# Designing a nanobody against holo-[acyl-carrier-protein] synthase

The target is holo-[acyl-carrier-protein] synthase from unclassified Candidatus Margulisiibacteriota.

Target sequence: MIGIDIVEVSRIKKIIDAYGDKFLKKVFSAGEIKYSTVSPEMQYQRFAVRFAAKEAVVKALGTGFRTITWKDIEIVKNDMDKPLVKLSEKASTFCEQQGIKNIHVSLSHTRNYAVANVLLEKSYQGLSQ

Starting nanobody, numbered sequentially along the chain: EVQLVESGGGLVQPGGSLRLSCAASGYTDLLIEMGWYRQAPGKGREFVAAISFLGSTRYADSVKGRFTISRDNSKNTVYLQMNSLRAEDTAVYYCAAKSLDSDTELYWGQGTQVTVSS

Backbone model:
């Protein structure tokens, strides 16, 4: 299953400017906020692409309003600065029940737009390797 | 208090189309998601479609390709275009919304009946 989402950076900036920490803390982890705000000139692109990634995951899962939320999906970086999806305990349990083995993410942005592509990797049952 | 008013339900033949609307009023904070649930007789309420304040959409598998959700942020109104309707789409359709302030609560409309029958 593939999910994709595009976020206009100016629109996310308007929401962050209007609602501040109320919005940020509802959507982003402390780690995501810290990483995004380290560079003032890049912060809105960093927020936008992380939001796009969360929306792409939720879209690919196709769940209702309360099953998986944006905060259940954290974008982290590994030792090679590669973005990875980290799930909350609730989201991880849901994915296991749906036979989802891994979630892969690819992120990109320009000054004006952020895009995320997500691949849900399913577990194979009964297949020879 | 957030109020959600649905309209557009009715009786339609199989293969037909309907367009539902839901207008929100009384909100004091951003409505971060709006969408639709449905409840058939004798069944639980099930998710149909949702759209975020930035326009990202998601659908239950049972309606993908047939239903389209859209949102007019200037009016805080959400629409559900339902095409290729089937008997199993018969249900009371409820508008739902989630506010930025709400941790877990959804606001619900009163529901509008959709009946698909020959």
């Amino acid at each position: 299953m593939i999910g994709i989402d595009i976020v206009e950076v100016s629109r996310i900036k308007k929401i962050i400017d209007a609602y501040g920490d109320k919005f940020l803390k509802k959507v982003f982890s402390a780690g995501e906020i810290k990483y995004s705000t380290v560079s003032p000139e890049m912060q809105y692109q960093r927020f936008a692409v992380r939001f796009a990634a969360k929306e792409a995951v939720v879209k690919a899962l196709g769940t209702g309003f309360r099953t998986i939320t944006w905060k259940d999906i954290e974008i982290v970086k590994n030792d090679m600065d590669k973005p990875l999806v980290k799930l909350s305990e609730k989201a991880s349990t849901f994915c296991e029940q749906q036979g989802i083995k891994n979630i892969h993410v690819s992120l990109s942005h320009t000054r004006n737009y952020a895009v995320a592509n997500v691949l849900l990797e399913k577990s194979y049952q009964g297949l020879s390797q | 208090e957030v109020q959600l008013v649905e309209s557009g339900g009715g009786l339609v033949q199989p293969g037909g189309s309907l367009r539902l609307s839901c207008a929100a009023s009384g909100y004091t904070d951003l409505l971060i998601e709006m969408g639709w649930y449905r409840q058939a007789p004798g069944k639980g309420r099930e998710f149909v479609a949702a759209i975020s304040f930035l326009g990202s959409t998601r659908y239950a598998d049972s309606v993908k390709g047939r239903f389209t959700i859209s949102r007019d942020n200037s009016k805080n109104t959400v629409y559900l275009q339902m095409n290729s309707l089937r008997a199993e789409d018969t249900a009371v359709y409820y508008c739902a919304a989630k506010s930025l302030d709400s941790d877990t609560e959804l606001y619900w409309g009163q529901g509008t009946q959709v009946t698909v029958s020959s």

All structures and binding outcomes here are computed predictions, not laboratory measurements.

Round 1. The starting design, our first incumbent, receives the replacements A50V and A96K. Its Ala50 in CDR2 rests against target Phe65, which Ala96 in CDR3 only grazes. The likely effect of the pair is much weaker predicted binding, so the incumbent stays. The variant cannot be placed reliably on the target. Both side chains grow, and either might crowd Phe65.

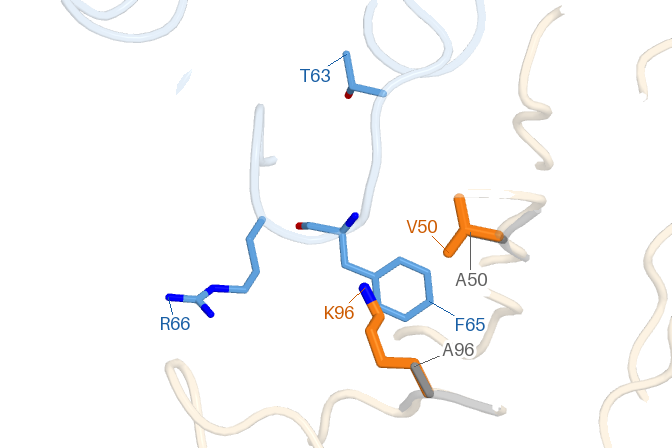
A50V and A96K overlaid on the incumbent's pose near Thr63, Phe65 and Arg66, with old side chains gray, new ones orange and target residues blue. Here and below, any dashes link polar atoms that lie close in one sampled model; the discussion ignores those that don't recur across predictions.

Round 2. D29W replaces a CDR1 aspartate that forms a salt bridge with target Lys22. L100Y replaces a CDR3 leucine nestled among target Tyr19, Lys22, Phe23 and Lys26. The variant's predicted affinity is far lower than the incumbent's, and it is dropped. Its position on the target is uncertain. Tryptophan cannot keep the charge pair, and tyrosine may be too large for the leucine's site.

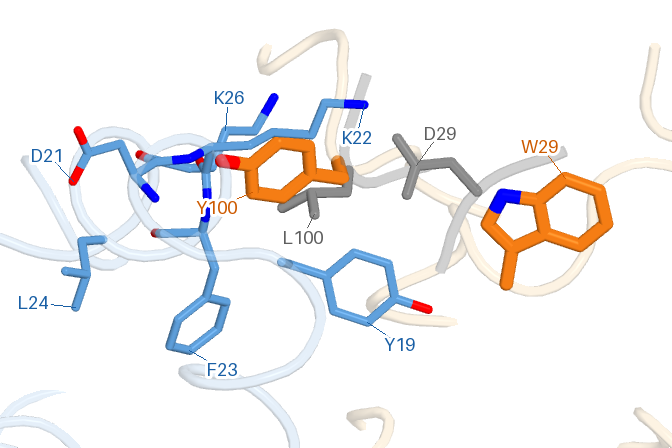
D29W and L100Y overlaid on the incumbent's pose near target Tyr19, Lys22, Phe23 and Lys26.

Round 3. A50R is paired with L106I. Binder Ala50 touches target Phe65, while Leu106 in CDR3 lies against Phe65 and Arg66. Predicted binding after these replacements is sharply reduced, and neither is kept. No dependable complex emerges. A long, charged arginine in an alanine's space is the more drastic change and the likelier culprit, though it is not tested alone.

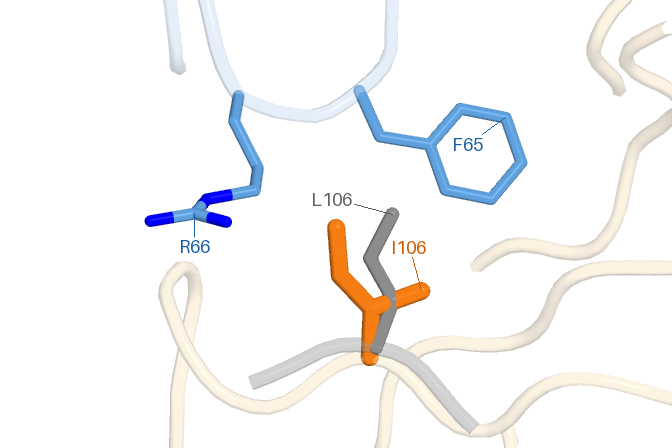
L106I overlaid on the incumbent's pose beside target Phe65 and Arg66.

Round 4. L30F and L54F turn two binder leucines aromatic. Leu30 in CDR1 contacts target Ile15 and Tyr19, and Leu54 in CDR2 contacts target Arg11 and Phe51. As far as predicted binding goes, the pair is detrimental, and the incumbent holds. The modelled pose is too uncertain to read contacts from. Both sites stay hydrophobic, so shape may be the problem.

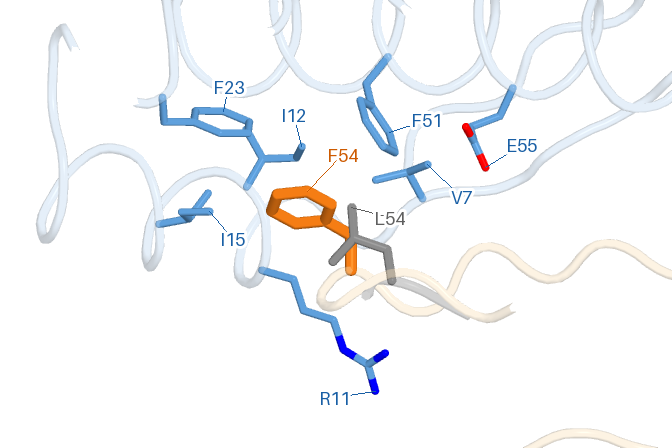
L54F with target residues including Arg11, Ile12 and Phe51.

Round 5. L54G removes the binder side chain lying against target Arg11 and Phe51. D103Y replaces a CDR3 aspartate that only brushes target Lys26. The model estimates that this greatly diminishes binding, so the variant is set aside. It finds no convincing placement. Glycine plausibly leaves a hydrophobic gap and loosens CDR2, although the tyrosine may contribute too.

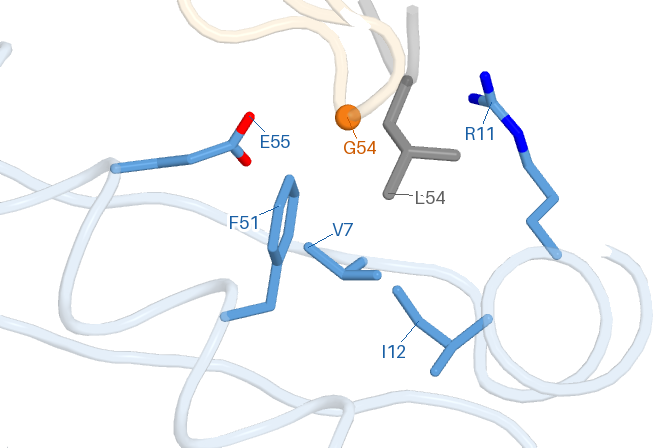
L54G near target Val7, Arg11, Ile12, Phe51 and Glu55.

Round 6. D29Q neutralizes the binder's partner for target Lys22, and L100V shortens the leucine that reaches target Tyr19, Lys22, Phe23 and Lys26. For this binder, the pair is predicted to hinder binding and is not retained. The pose is again unresolved. These replacements are milder than those of round 2, as is the setback, but the charge or the leucine's fit still appears to matter.

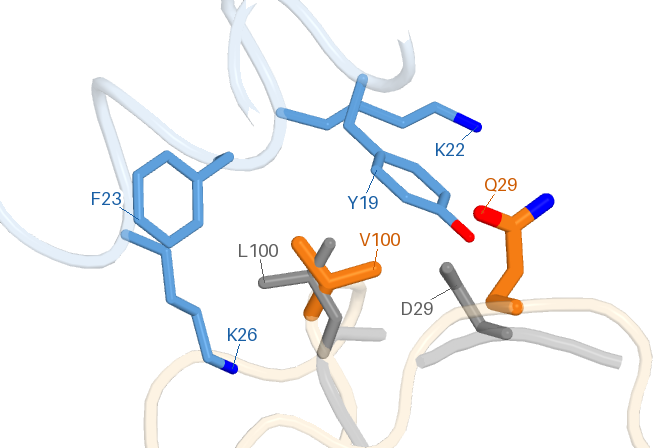
D29Q and L100V with target Tyr19, Lys22, Phe23 and Lys26.

Round 7. D103Y and L106F put two rings into CDR3. Binder Asp103 sits at the fringe of target Lys26, and Leu106 meets target Phe65 and Arg66. The expected effect is weaker binding, leaving the incumbent in place. No trustworthy contacts are available. Added bulk or lost negative charge could be responsible, and D103Y has now appeared in two unfavorable pairs.

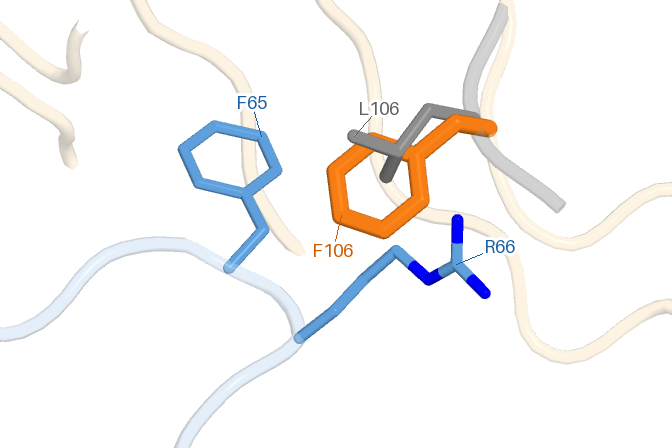
L106F overlaid on the incumbent's pose next to target Phe65 and Arg66.

Round 8. L30D puts a charge where the binder touches target Ile15 and Tyr19. T57S trims a CDR2 threonine in marginal contact with target Lys59. Computed affinity falls far below the incumbent's, and the variant is discarded. It has no well-defined pose. The aspartate is the natural suspect, since a carboxylate is costly to strip of water against a nonpolar surface.

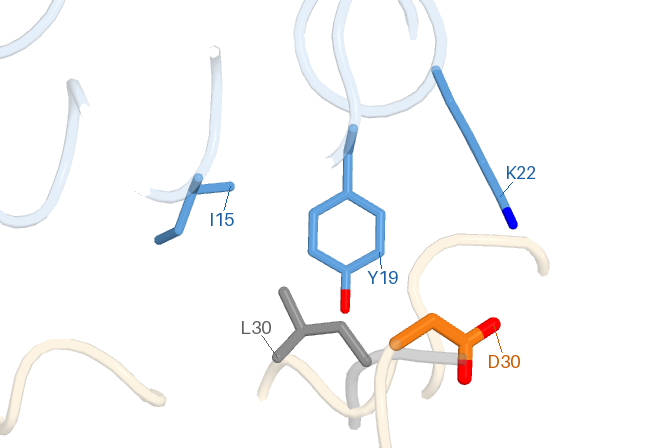
L30D with target Ile15, Tyr19 and Lys22.

Round 9. S99D and D101R rearrange the charges of CDR3. Binder Ser99 skims target Lys26, and Asp101 forms a salt bridge with target Lys22. Binding after these replacements is tentatively predicted to be reduced, so the incumbent remains. The model cannot settle on a complex. Arginine would face the lysine with a like charge, and the new aspartate apparently does not compensate.

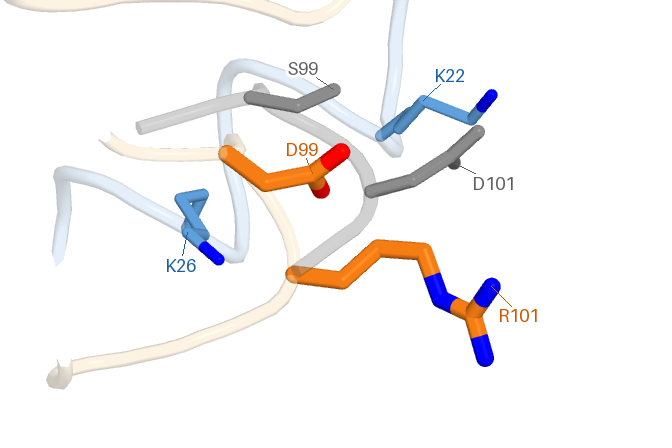
S99D and D101R overlaid on the incumbent's pose near target Lys22 and Lys26.

Round 10. R58G and Y59D alter neighbors in CDR2. Binder Arg58 lies along target Val58 and Lys59 and hydrogen-bonds to the Thr63 backbone, while Tyr59 just reaches target Gly62. As far as modelled binding goes, the pair is roughly neutral, and it is not adopted. Gly58 only grazes target Thr63 and Gly64, and Asp59 makes no lasting contact. Binder Tyr37 loses its hydrogen bond to the Phe65 backbone, Ala50 leaves Phe65, and Glu33 leaves Trp70. In exchange, binder Asp29, Ile32 and Phe47 meet target Tyr19, Lys26 and Arg66, respectively. Gains may offset losses, and the arginine seems dispensable.

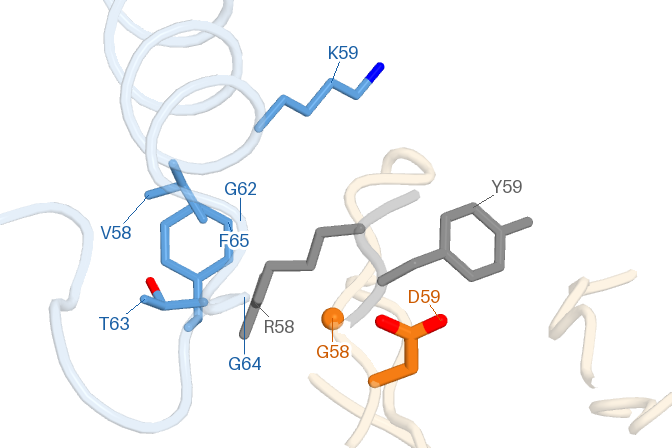
R58G and Y59D beside target Val58, Lys59 and Gly62 through Phe65.

Round 11. L30F returns, this time with S102K. Binder Leu30 touches target Ile15 and Tyr19, and the backbone of Ser102 in CDR3 hydrogen-bonds to target Lys26. The model estimates a large loss of binding, and the incumbent stands. The variant's placement is unreliable. Lysine could in principle keep a backbone bond, but it brings positive charge toward Lys26, and the ring at position 30 may fit poorly.

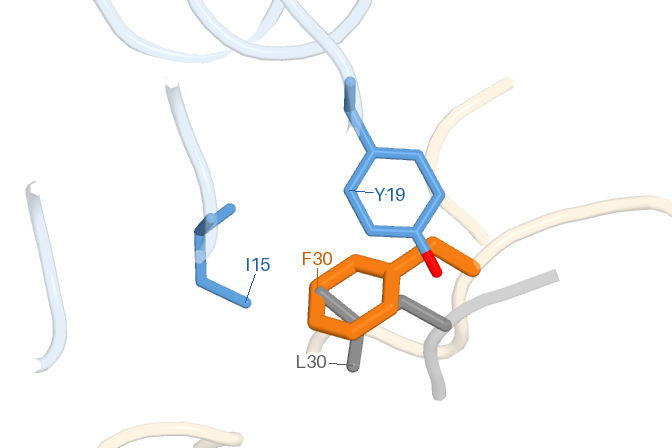
L30F alongside target Ile15 and Tyr19.

Round 12. G35N in CDR1 and A97I in CDR3 enlarge two small binder residues that lightly touch target Phe65. For this binder, the pair is predicted to hinder binding severely, and both are dropped. No credible pose results. As in round 1, added volume may block the space for Phe65 or disturb the nanobody's own packing.

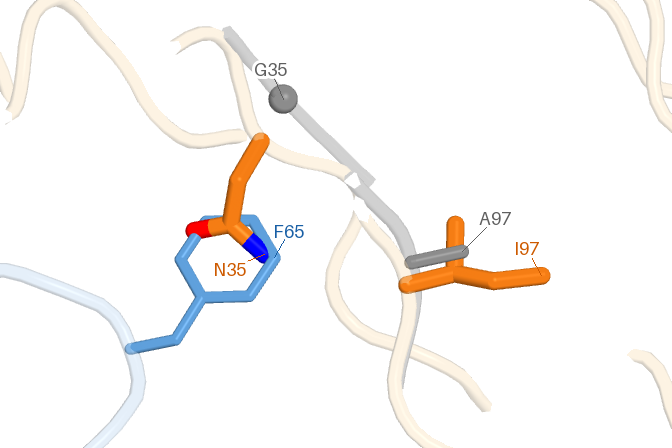
G35N and A97I overlaid on the incumbent's pose around target Phe65.

Round 13. L54E is combined with L100V. Binder Leu54 contacts target Arg11 and Phe51, and Leu100 contacts target Tyr19, Lys22, Phe23 and Lys26. The likely effect, by prediction, is much weaker binding, so nothing is carried forward. The complex is poorly defined. Glutamate might pair with Arg11 but would suit Phe51 badly. Larger, smaller and charged residues at position 54 have all fared poorly, though always with a second replacement.

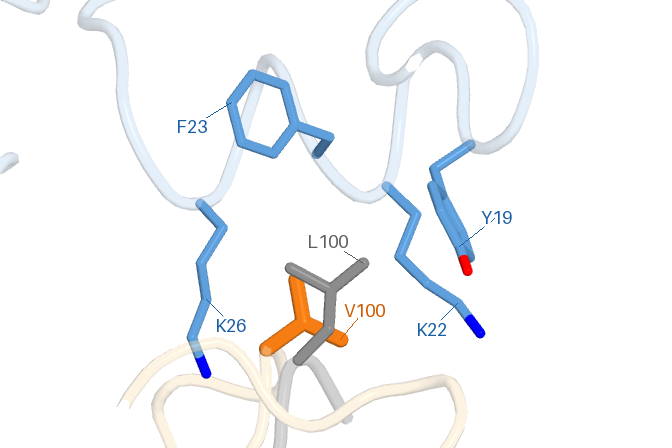
L100V among target Tyr19, Lys22, Phe23 and Lys26.

Round 14. F53M replaces a CDR2 ring set among target Ile15, Phe23, Phe51 and Trp70. D101Y replaces a binder aspartate paired with target Lys22. The variant's predicted affinity is far lower, and the incumbent is kept. The model offers no firm pose. Flexible methionine may fill the aromatic pocket less well, and tyrosine cannot form the salt bridge.

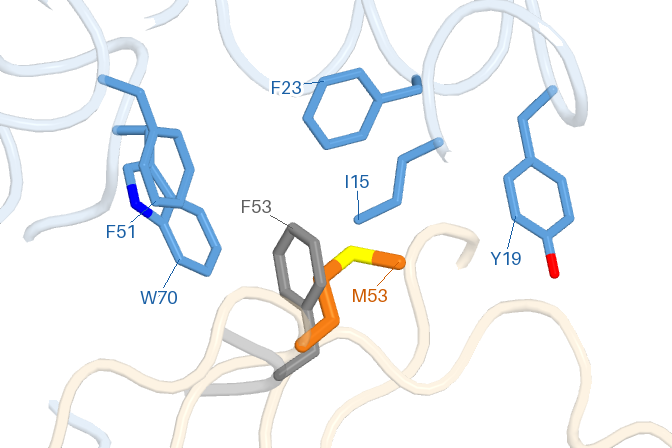
F53M with target Ile15, Tyr19, Phe23, Phe51 and Trp70.

Round 15. T104D and L106I both fall in CDR3. Binder Thr104 grazes target Arg66, and Leu106 rests on Phe65 and Arg66. Predicted binding after these replacements is improved, and the variant becomes the incumbent. Ile106 keeps both contacts, Asp104 lightly touches target Lys26, and binder Lys98 now meets Phe65. Binder Glu33 loses Trp70, and Leu100 loses its backbone hydrogen bond to Lys26. Extra negative charge may suit this basic surface, though neither replacement is isolated. Since isoleucine is tolerated here, A50R looks more responsible for round 3.

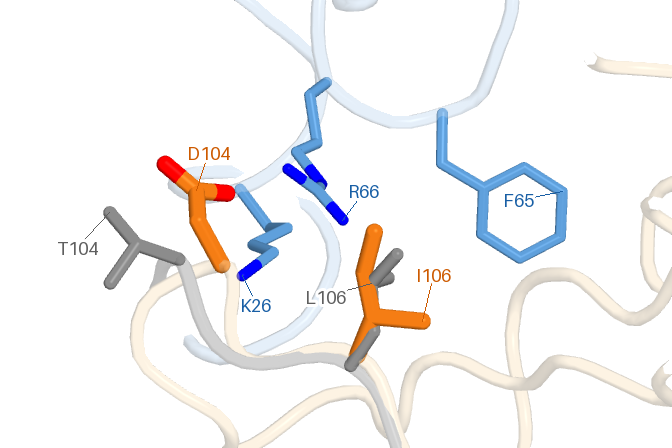
T104D and L106I with target Lys26, Phe65 and Arg66.

Round 16. S52N and R58N are made in the new incumbent's CDR2. Its Ser52 hydrogen-bonds to target Glu55, and its Arg58 touches target Val58 and bonds to the backbone of Thr63 and Gly64. As far as predicted binding goes, the pair is beneficial, and both are carried forward. Asn52 keeps the Glu55 bond, while Asn58 lies against target Lys59. Binder Ile32 gains Lys26, and Glu33 regains Trp70 but approaches the like-charged Glu55. Removing a positive charge near Lys59 may help, although round 10 also did so without a net gain.

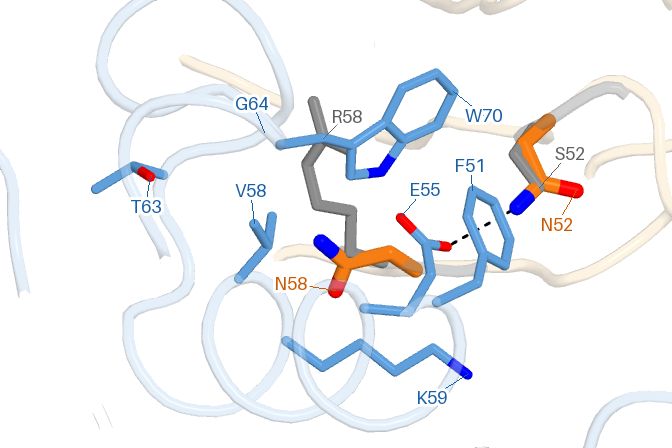
S52N and R58N with target residues including Glu55, Val58, Lys59, Thr63 and Gly64.

Round 17. T57P replaces the CDR2 threonine that brushes target Lys59, and E105K reverses the charge of a CDR3 residue with no stable target contact. The model estimates that the pair boosts binding, making this variant the incumbent. Pro57 still only brushes Lys59, and Lys105 stays clear of the target. Binder Phe47 gains target Gly62, while Lys98 loses a hydrogen bond to the Phe65 backbone. These contacts do not explain the gain; proline may stiffen the binder in a useful shape.

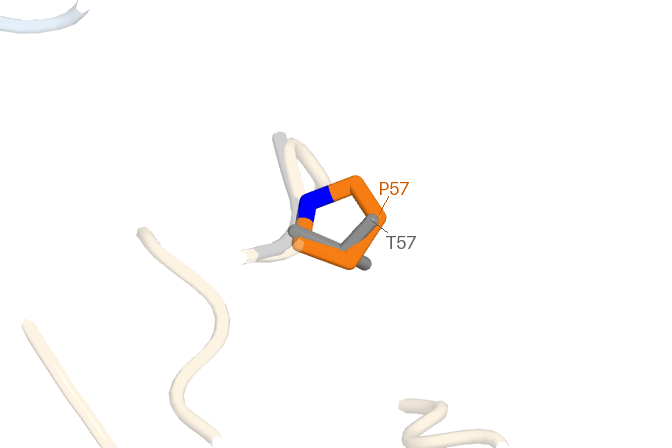
T57P, with no target residue close enough to be drawn.

The best design overall carries S52N, T57P, R58N, T104D, E105K and L106I. It is predicted to bind far better than the start, with a confidently modelled interface.

Final sequence: EVQLVESGGGLVQPGGSLRLSCAASGYTDLLIEMGWYRQAPGKGREFVAAINFLGSPNYADSVKGRFTISRDNSKNTVYLQMNSLRAEDTAVYYCAAKSLDSDDKIYWGQGTQVTVSS

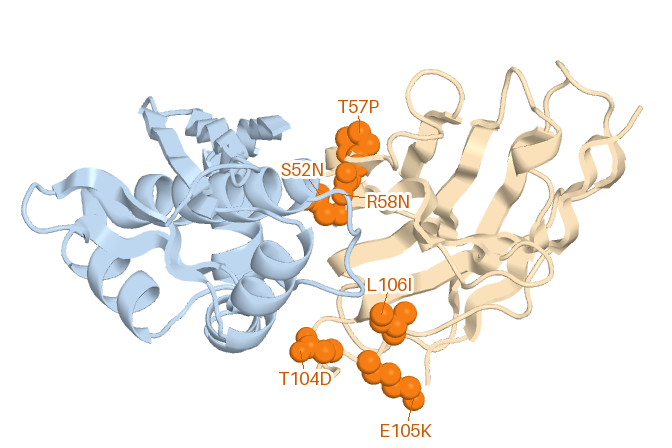
The final complex, with the target pale blue, the binder pale orange and side chains that differ from the start as orange spheres.

What does this target want from a binder? Since replacements came in pairs, preferences at single positions are inferences. The predictions favor a hydrophobic center, with binder Phe53 among target Ile15, Phe23, Phe51 and Trp70. Leucines flank it: binder Leu54 against target Arg11, Ile12 and Phe51, Leu30 against Tyr19, and Leu100 between Tyr19, Lys22, Phe23 and Lys26.

Around target Phe65 and Arg66, the predictions favor small residues at binder positions 35, 50, 96 and 97, framework Tyr37 bonding to the target backbone, and isoleucine at 106. Framework Phe47 covers the adjoining target loop from Gly62 to Gly64.

Toward target Lys22 and Lys26, they favor keeping the binder's aspartates, especially Asp29, which retains its salt bridge, along with the backbone bond from Ser102. Near target Asp5, Glu55 and Lys59, they favor compact, neutral polar residues such as binder Asn52, Ser56 and Asn58.

The changes to avoid, according to the predictions, are crowding Phe65, resizing or charging the leucines at 30, 54 and 100, and putting positive charge at 101 or 102, directly opposite the target's lysines.